# Single-residue changes in a minibinder against ribosomal protein uL1

The target was the bacterial large ribosomal subunit protein uL1.

Target sequence: MAGKTYNAQKEKVPTQALDTAVAIAWLKEHGRSSFAETVELHIHLGINIEKSEQFVRGTVTLPGGAAKQKRVAVFTSDEKQQAAATKAGATIVGGEELVKQVLAEGKLAADITVATPDMMPKIAPAARVLGPQGLMPNPKTGTVSDDPAGVVAELAAGKLSFKMDQLGNLHEAVGKTDWDADKIEANVRAVVDAVAKARPAAAKGEFIKSITLATTMGPGVRVSV

Starting binder sequence: DEEYRIMEFYGDEEDFRELLAELKRRGKPVRVRFMGVIFEVSEKEYEDFRELAEFWLREEARQ

Structure prediction before any mutation:
């Protein structure tokens, strides 16, 4: 079961939902003192997960900045675009040879991909690798672009794409415990607002059922909206 | 001309069936437009294209 420290922390956790600022202060006071922990936002949605018209996704820019730096892979055959993507902060950049490398290794060490439209036919053989990793570029998500360096720059600036999981929940990193509380709060408010605006027309009843803030190693605290 | 035509592809089973039939009839690659991207699909590339298309369709269905 949970360790002694976790159980002691759980017994001190407020049982009622807290204002966002109060919840952040509580987490910062009751977190691990040896290193900064990621503050994660968990949103439980009241939707029918079996109906595709009720799934939830969207984008938001985190005003307090990105909680985690994402490793971005860029697929483009144009050497000028490759150089621009690298300058913008892309971790891995390449054309057809990168596709061959992905096929040979059976994986891609990245958190998100961006591709030019002309690279998509060349990426198709790697769909069986990239798809299961959640790394297939898609025009609908803006990860297929004629300006891949611009997309990389947006991601570096804190643009976050959210998508509910199989259970109707959202899980997003919104800061670290050593950040200014105002930055964490701004990120939480931005995500909650963006999720509320992404409410599908077919959703019935209470759309956002609960909001929880937690550190990686600690128990969660309910937040009132 | 037929060689310059682009098949507008939407990803239902009829589209896949039509693409396969056209590949067999012509014996040459078929140009398709799917989600704003133009693919030139040969018979040997059909399965790779289908895998990518099915992935994109699964992501679209989750909207």
């Amino acid at each position: 079961m949970a360790g002694k420290t976790y159980n002691a922390q759980k017994e001190k956790v407020p049982t009622q939902a807290l204002d966002t600022a109060v919840a952040i202060a509580w987490l910062k006071e009751h977190g691990r003192s040896s290193f900064a922990e990621t503050v994660e936002l968990h949103i439980h949605l009241g939707i029918n997960i079996e109906k595709s018209e009720q799934f939830v996704r969207g984008t938001v820019t985190l005003p307090g900045g990105a909680a985690k730096q994402k490793r971005v892979a860029v697929f483009t055959s144009d050497e000028k675009q490759q150089a621009a993507a690298t300058k913008a902060g892309a971790t891995i950049v390449g054309g057809e040879e990168l596709v061959k490398q992905v096929l040979a290794e059976g994986k891609l060490a990245a958190d998100i991909t961006v591709a030019t439209p002309d690279m998509m036919p060349k990426i198709a053989p790697a769909a069986r690798v990239l798809g299961p990793q959640g790394l297939m570029p898609n025009p609908k998500t803006g990860t297929v672009s004629d300006d891949p360096a611009g997309v990389v720059a947006e991601l570096a600036a804190g643009k976050l794409s959210f998508k509910m999981d199989q259970l109707g929940n959202l899980h997003e990193a919104v800061g670290k415990t050593d950040w200014d509380a105002d930055k964490i709060e701004a990120n939480v408010r931005a995500v909650v607002d963006a999720v509320a605006k992404a409410r599908p027309a077919a959703a019935k009843g209470e759309f956002i059922k609960s909001i929880t803030l937690a550190t990686t190693m600690g128990p969660g605290v309910r937040v009132s909206v | 001309d037929e060689e310059y035509r682009i098949m507008e592809f939407y990803g239902d089973e009829e589209d896949f069936r039509e693409l396969l039939a056209e590949l067999k009839r012509r014996g040459k690659p078929v140009r398709v437009r799917f989600m704003g991207v133009i693919f030139e699909v040969s018979e040997k590339e059909y399965e790779d294209f289908r895998e990518l298309a099915e992935f994109w369709l699964r992501e679209e269905a989750r909207q």

Every structure and every effect on binding was predicted by computer, and none was measured.

Trial 1. Changing R to E at position 62, in helix 2 of the binder, was predicted to improve binding. R62 had placed a positive charge near the target's K163, whereas E62 made no lasting contact. The benefit probably came from relieving repulsion between like charges. This variant became the working design.

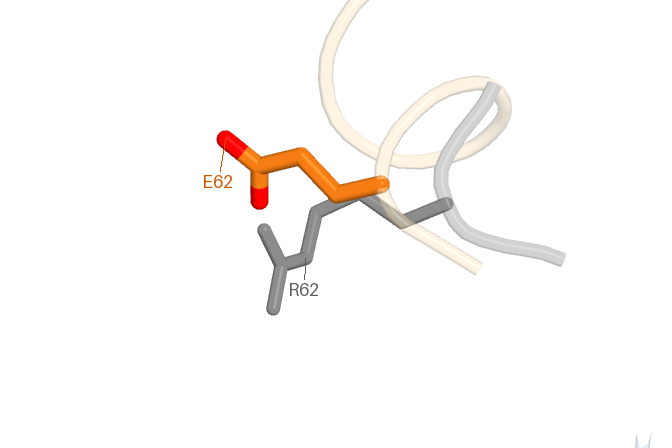
R to E at position 62, with the old binder overlaid on the new pose: the old side chain is gray and the new one orange, and no target residue (otherwise blue) is near enough to show. In every panel, a dashed line is a polar contact in that particular model; the text goes by what most predictions agree on, which may be fewer bonds.

Trial 2. D to G at position 48, in helix 2, impaired predicted binding. D48 had rested against the target's A124 and P125, but glycine, which has no side chain, only grazed P121 and A124. The binder shifted and exchanged several other contacts. Lost packing and glycine's tendency to loosen helices may both have contributed. D48 was retained.

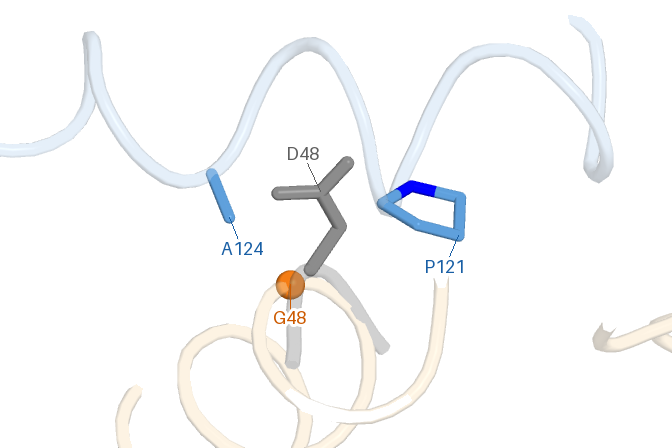
D to G at position 48 beside target P121 and A124, with the old binder overlaid on the new pose.

Trial 3. The change of W to R at position 56, in helix 2, was predicted to impair binding severely. W56 had packed against the target's M120, N138 and P139 and hydrogen-bonded to the backbone of P137. With arginine, the binder could not be placed reliably. A flexible, charged side chain was presumably a poor substitute for the broad ring on this largely nonpolar patch, and the change was dropped.

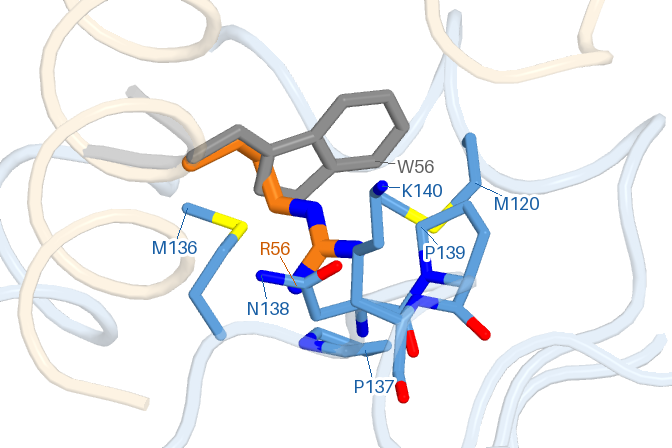
W to R at position 56 among target M120, M136, P137, N138, P139 and K140, with the variant overlaid on the earlier pose.

Trial 4. With W to T at position 56, predicted binding was greatly impaired. Threonine only brushed the target's M136 and N138, apparently too short to replace the ring's packing or its hydrogen bond. The binder's E59 also lost its hydrogen bond to target N138. W56 stayed.

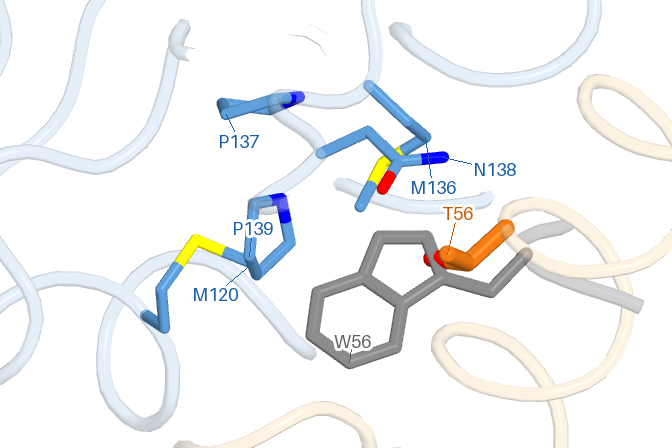
W to T at position 56, with target M120, M136, P137, N138 and P139.

Trial 5. Changing F to S at position 49, in helix 2, was predicted to impair binding. Direct contacts explained little, since F49 had only skimmed the target's A124 and serine only skimmed P121. The binder shifted, however, suggesting that the ring had helped support its binding face. The change was not kept.

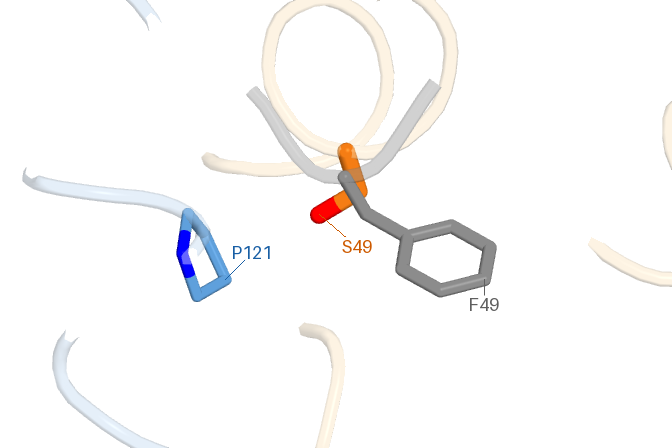
F to S at position 49 near target P121, with the old binder overlaid on the new pose.

Trial 6. V to I at position 41, in strand 2, improved predicted binding. Valine had made no stable target contact, while the larger isoleucine just reached P121. The binder shifted: its V37 moved from target M120 to P139, and its F39 from target P121 to P117 and V144. Similar shifts had accompanied the losses in trials 2 and 5, so the added nonpolar bulk may have mattered more than the movement. I41 joined E62 in the working design.

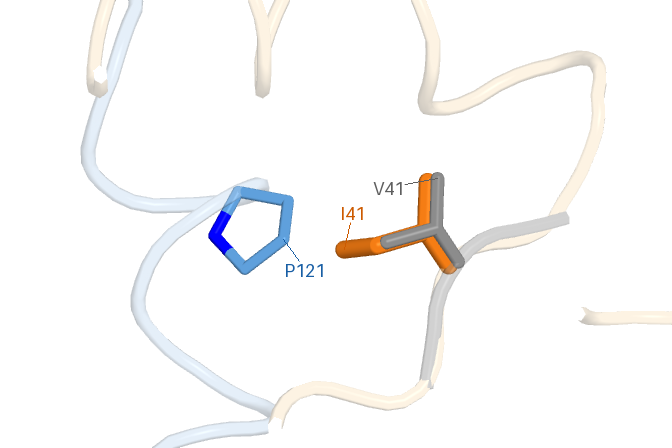
V to I at position 41 near target P121, with the old binder overlaid on the new pose.

Trial 7. Applied to this working design, D to G at position 48 was predicted to impair binding. The aspartate had been lying against the target's P121 and P125, and glycine left only faint contact with P121 and A124. The side chain still appeared to supply useful packing, and it was retained.

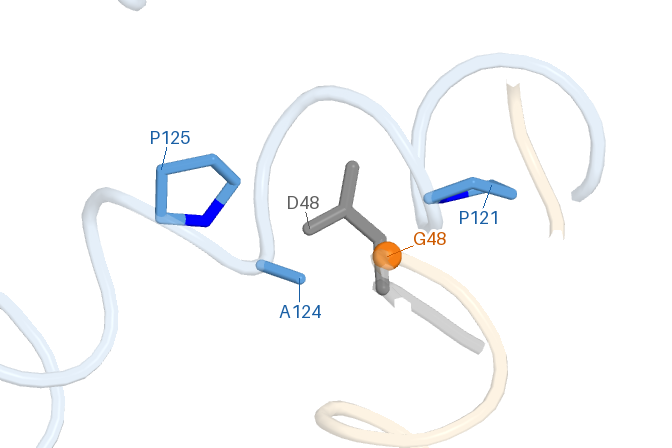
D to G at position 48, with target P121, A124 and P125.

Trial 8. For W to D at position 56, the prediction was a severe impairment of binding. No dependable bound arrangement emerged. A short, negatively charged aspartate probably could not cover the target's M120 and P139, and it lacked the ring NH that could donate a hydrogen bond to the P137 backbone. The change was discarded.

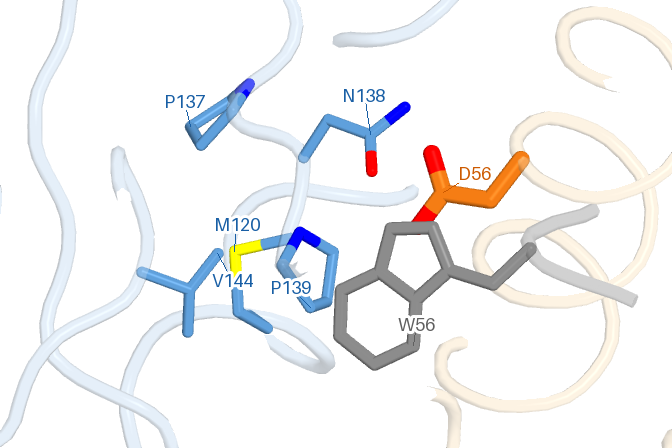
W to D at position 56, with target M120, P137, N138, P139 and V144.

Trial 9. Changing L to V at position 52, in helix 2, was predicted to improve binding. Leucine had packed against the target's M120 alone, whereas valine met both M120 and A124. The binder's D48 also regained contact with A124. The shorter nonpolar side chain may have let the helix sit more snugly against the target, and V52 was carried forward.

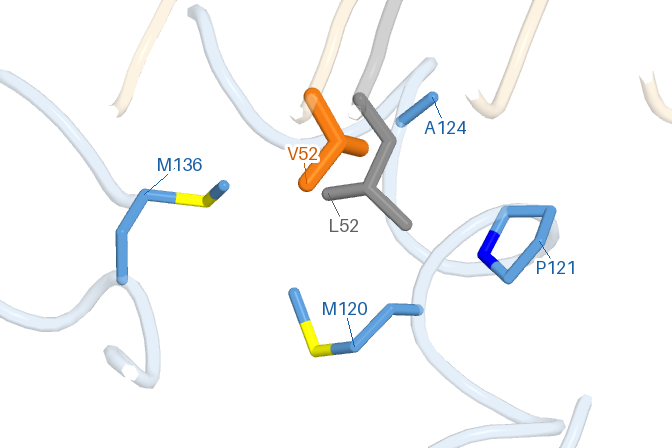
L to V at position 52, with target M120, P121, A124 and M136.

Trial 10. W to Y at position 56 greatly impaired predicted binding. Tyrosine preserved the hydrogen bond to the target's P137 backbone and the packing against P137, N138 and P139, but lost the packing against M120. An aromatic ring and a hydrogen bond were thus insufficient, which pointed to tryptophan's reach to M120 as important. The working design kept W56.

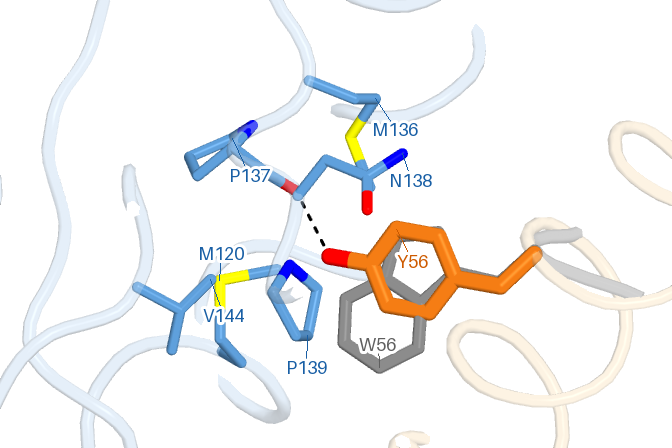
W to Y at position 56 among target M120, M136, P137, N138, P139 and V144, with the old binder overlaid on the new pose.

Trial 11. Changing F to Y at position 55, in the binder's helix 2, left predicted binding essentially unchanged. Both rings lay against the target's G131 and M136, and the added hydroxyl gained no partner. Phenylalanine was retained.

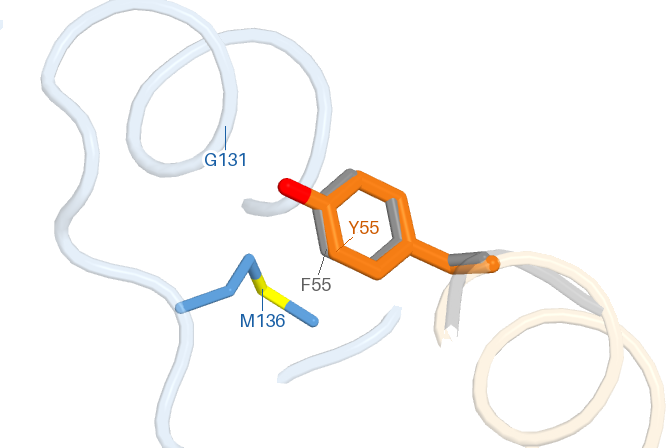
F to Y at binder position 55, with target G131 and M136.

Trial 12. With V52 now in the binder, D to G at position 48 had no appreciable effect on predicted binding. Packing against the target's P121 and A124 faded, and the binder's E45 lost its salt bridge to target K122. However, V52 gained contact with target M136 and already covered A124, which may have made D48 more dispensable than before. The change was not adopted.

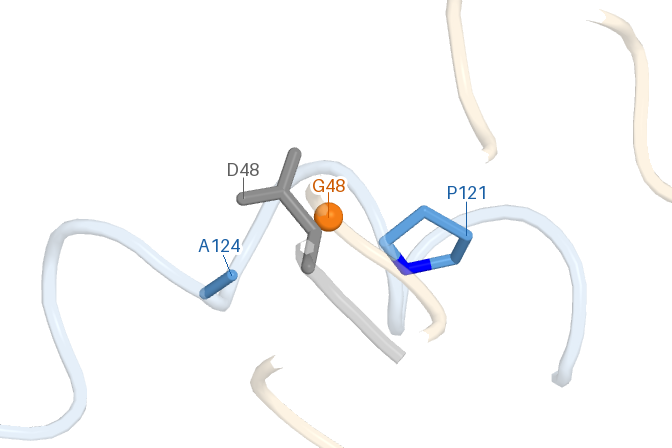
D to G at position 48, with target P121 and A124.

Trial 13. E to I at position 51, in helix 2, was predicted to impair binding. Glutamate had only grazed the target's A124, while isoleucine packed against A127. The binder shifted, gaining some contacts but losing those of its V37 with target P139 and its F39 with target P117 and V144. The new nonpolar contact may have drawn it into a less favorable position overall. E51 stayed.

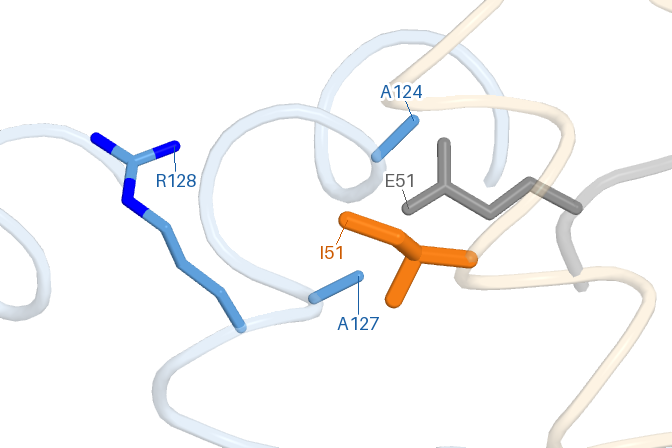
E to I at position 51, with target A124, A127 and R128.

Trial 14. Changing E to W at position 59, in helix 2, was predicted to impair binding strongly. Glutamate had hydrogen-bonded to the target's N138, and tryptophan replaced that bond with packing against R57 and N138. This polar site seemed to suit a hydrogen-bonding acid better than a bulky ring, and E59 was kept.

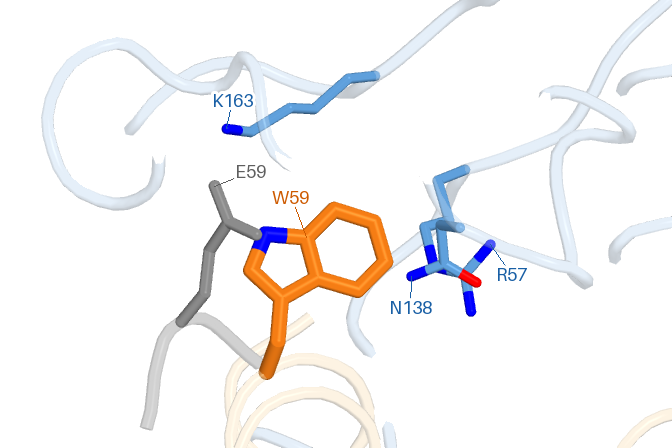
E to W at position 59, with target R57, N138 and K163.

Trial 15. F to D at position 55 of the binder sharply impaired predicted binding. Aspartate still met the target's M136 but lost G131, and the binder shifted, drawing strand 2 away from target P117, P139 and V144. Since tyrosine had been tolerated, the likely cause was the replacement of a flat ring with a small charged group on a nonpolar surface. The change was dropped.

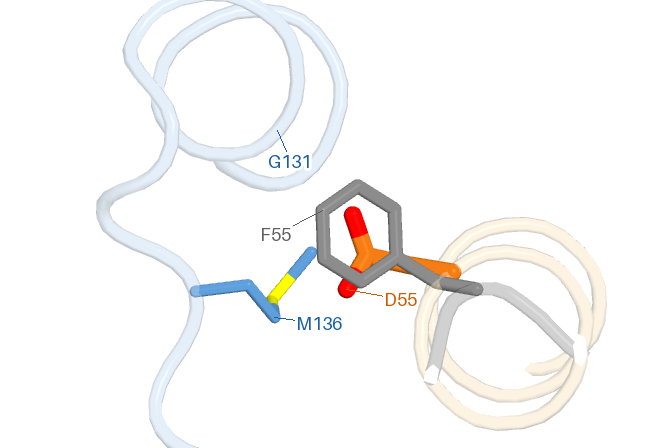
F to D at binder position 55, with target G131 and M136.

Trial 16. After M to D at position 35, in a binder loop, predicted binding was about the same. Methionine had rested against the target's P139 and K140. Aspartate kept only K140, while the binder's F39 picked up P139. That contact, or attraction to the lysine, may have offset the loss, although no salt bridge appeared. M35 remained.

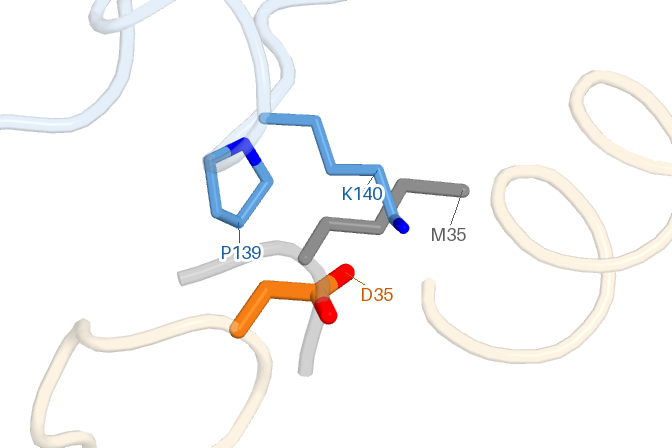
M to D at position 35, with target P139 and K140.

Trial 17. M to W at position 35 was predicted to impair binding severely. Methionine had fitted against the target's P139 and K140, but the variant could not be positioned with confidence, leaving no new contacts to interpret. Given the tolerance for aspartate, excess bulk was a plausible cause. The change was discarded.

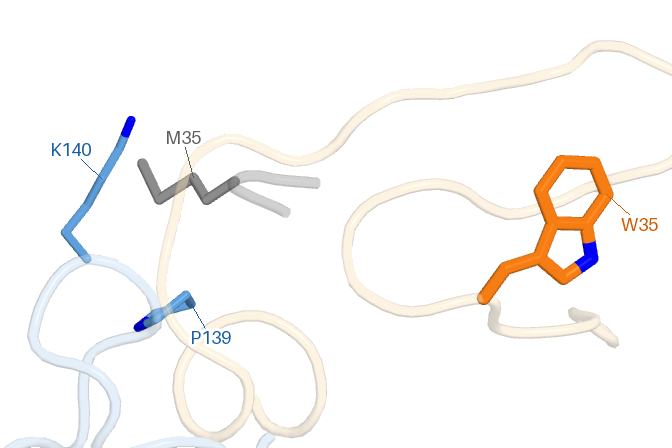
M to W at position 35 beside target P139 and K140, with the variant overlaid on the earlier pose.

Trial 18. Changing E to H at position 60, in helix 2, made little difference to predicted binding. Both side chains only brushed the target's K140, so the negative charge seemed to contribute little in this pose. E60 was retained.

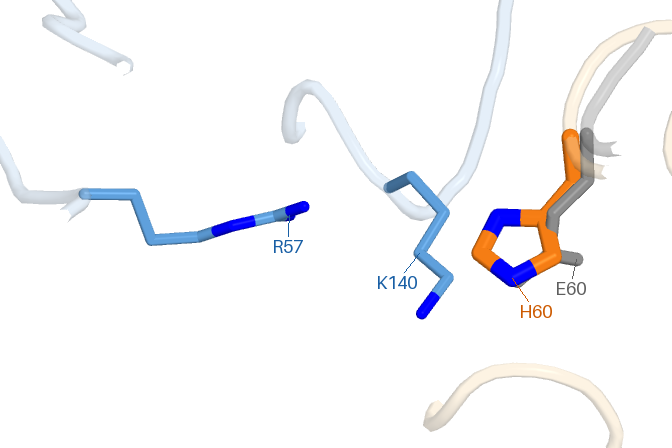
E to H at position 60, with target R57 and K140.

The best design was the one reached in trial 9, which carried R to E at position 62, V to I at position 41 and L to V at position 52. It was predicted to bind far better than the starting design, and its interface was modelled with confidence.

Final binder sequence: DEEYRIMEFYGDEEDFRELLAELKRRGKPVRVRFMGVIFEISEKEYEDFREVAEFWLREEAEQ

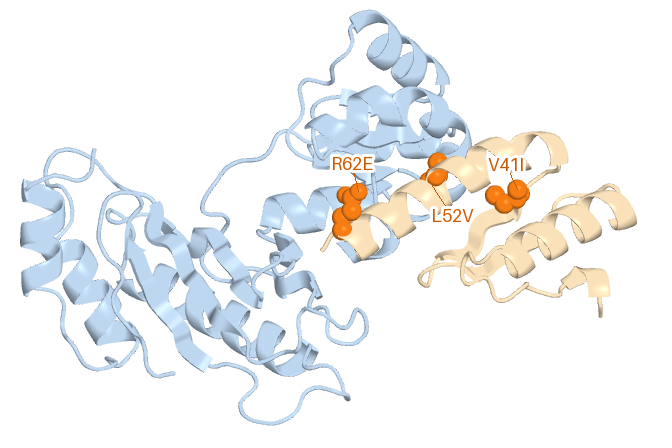
The final complex, with the target in pale blue, the binder in pale orange and the side chains that differ from the start as orange spheres.

Overall, the predictions favored a binder that covered the target's nonpolar surface around M120, A124 and the stretch from M136 to P139. At its center, binder position 56 needed tryptophan, the only residue tried that both packed against target M120 and hydrogen-bonded to the P137 backbone. Beside it, the predictions preferred an aromatic ring at position 55 and compact valine over leucine at 52. On strand 2, isoleucine was favored at 41, while V37 and F39 supplied nonpolar packing but were never varied.

Around this core, the predictions favored glutamate at binder position 59, bonded to target N138, and glutamate over arginine at 62, where the positive charge had lain near target K163. The binder's E45 paired with target K122 but was not tested directly. Position 60 tolerated histidine, and 35 tolerated aspartate. The changes to avoid were any tested replacement of W56, aspartate at 55, tryptophan at 35 or 59, serine at 49 and isoleucine at 51. Glycine at 48 was tolerated only once V52 was present, and it never improved predicted binding.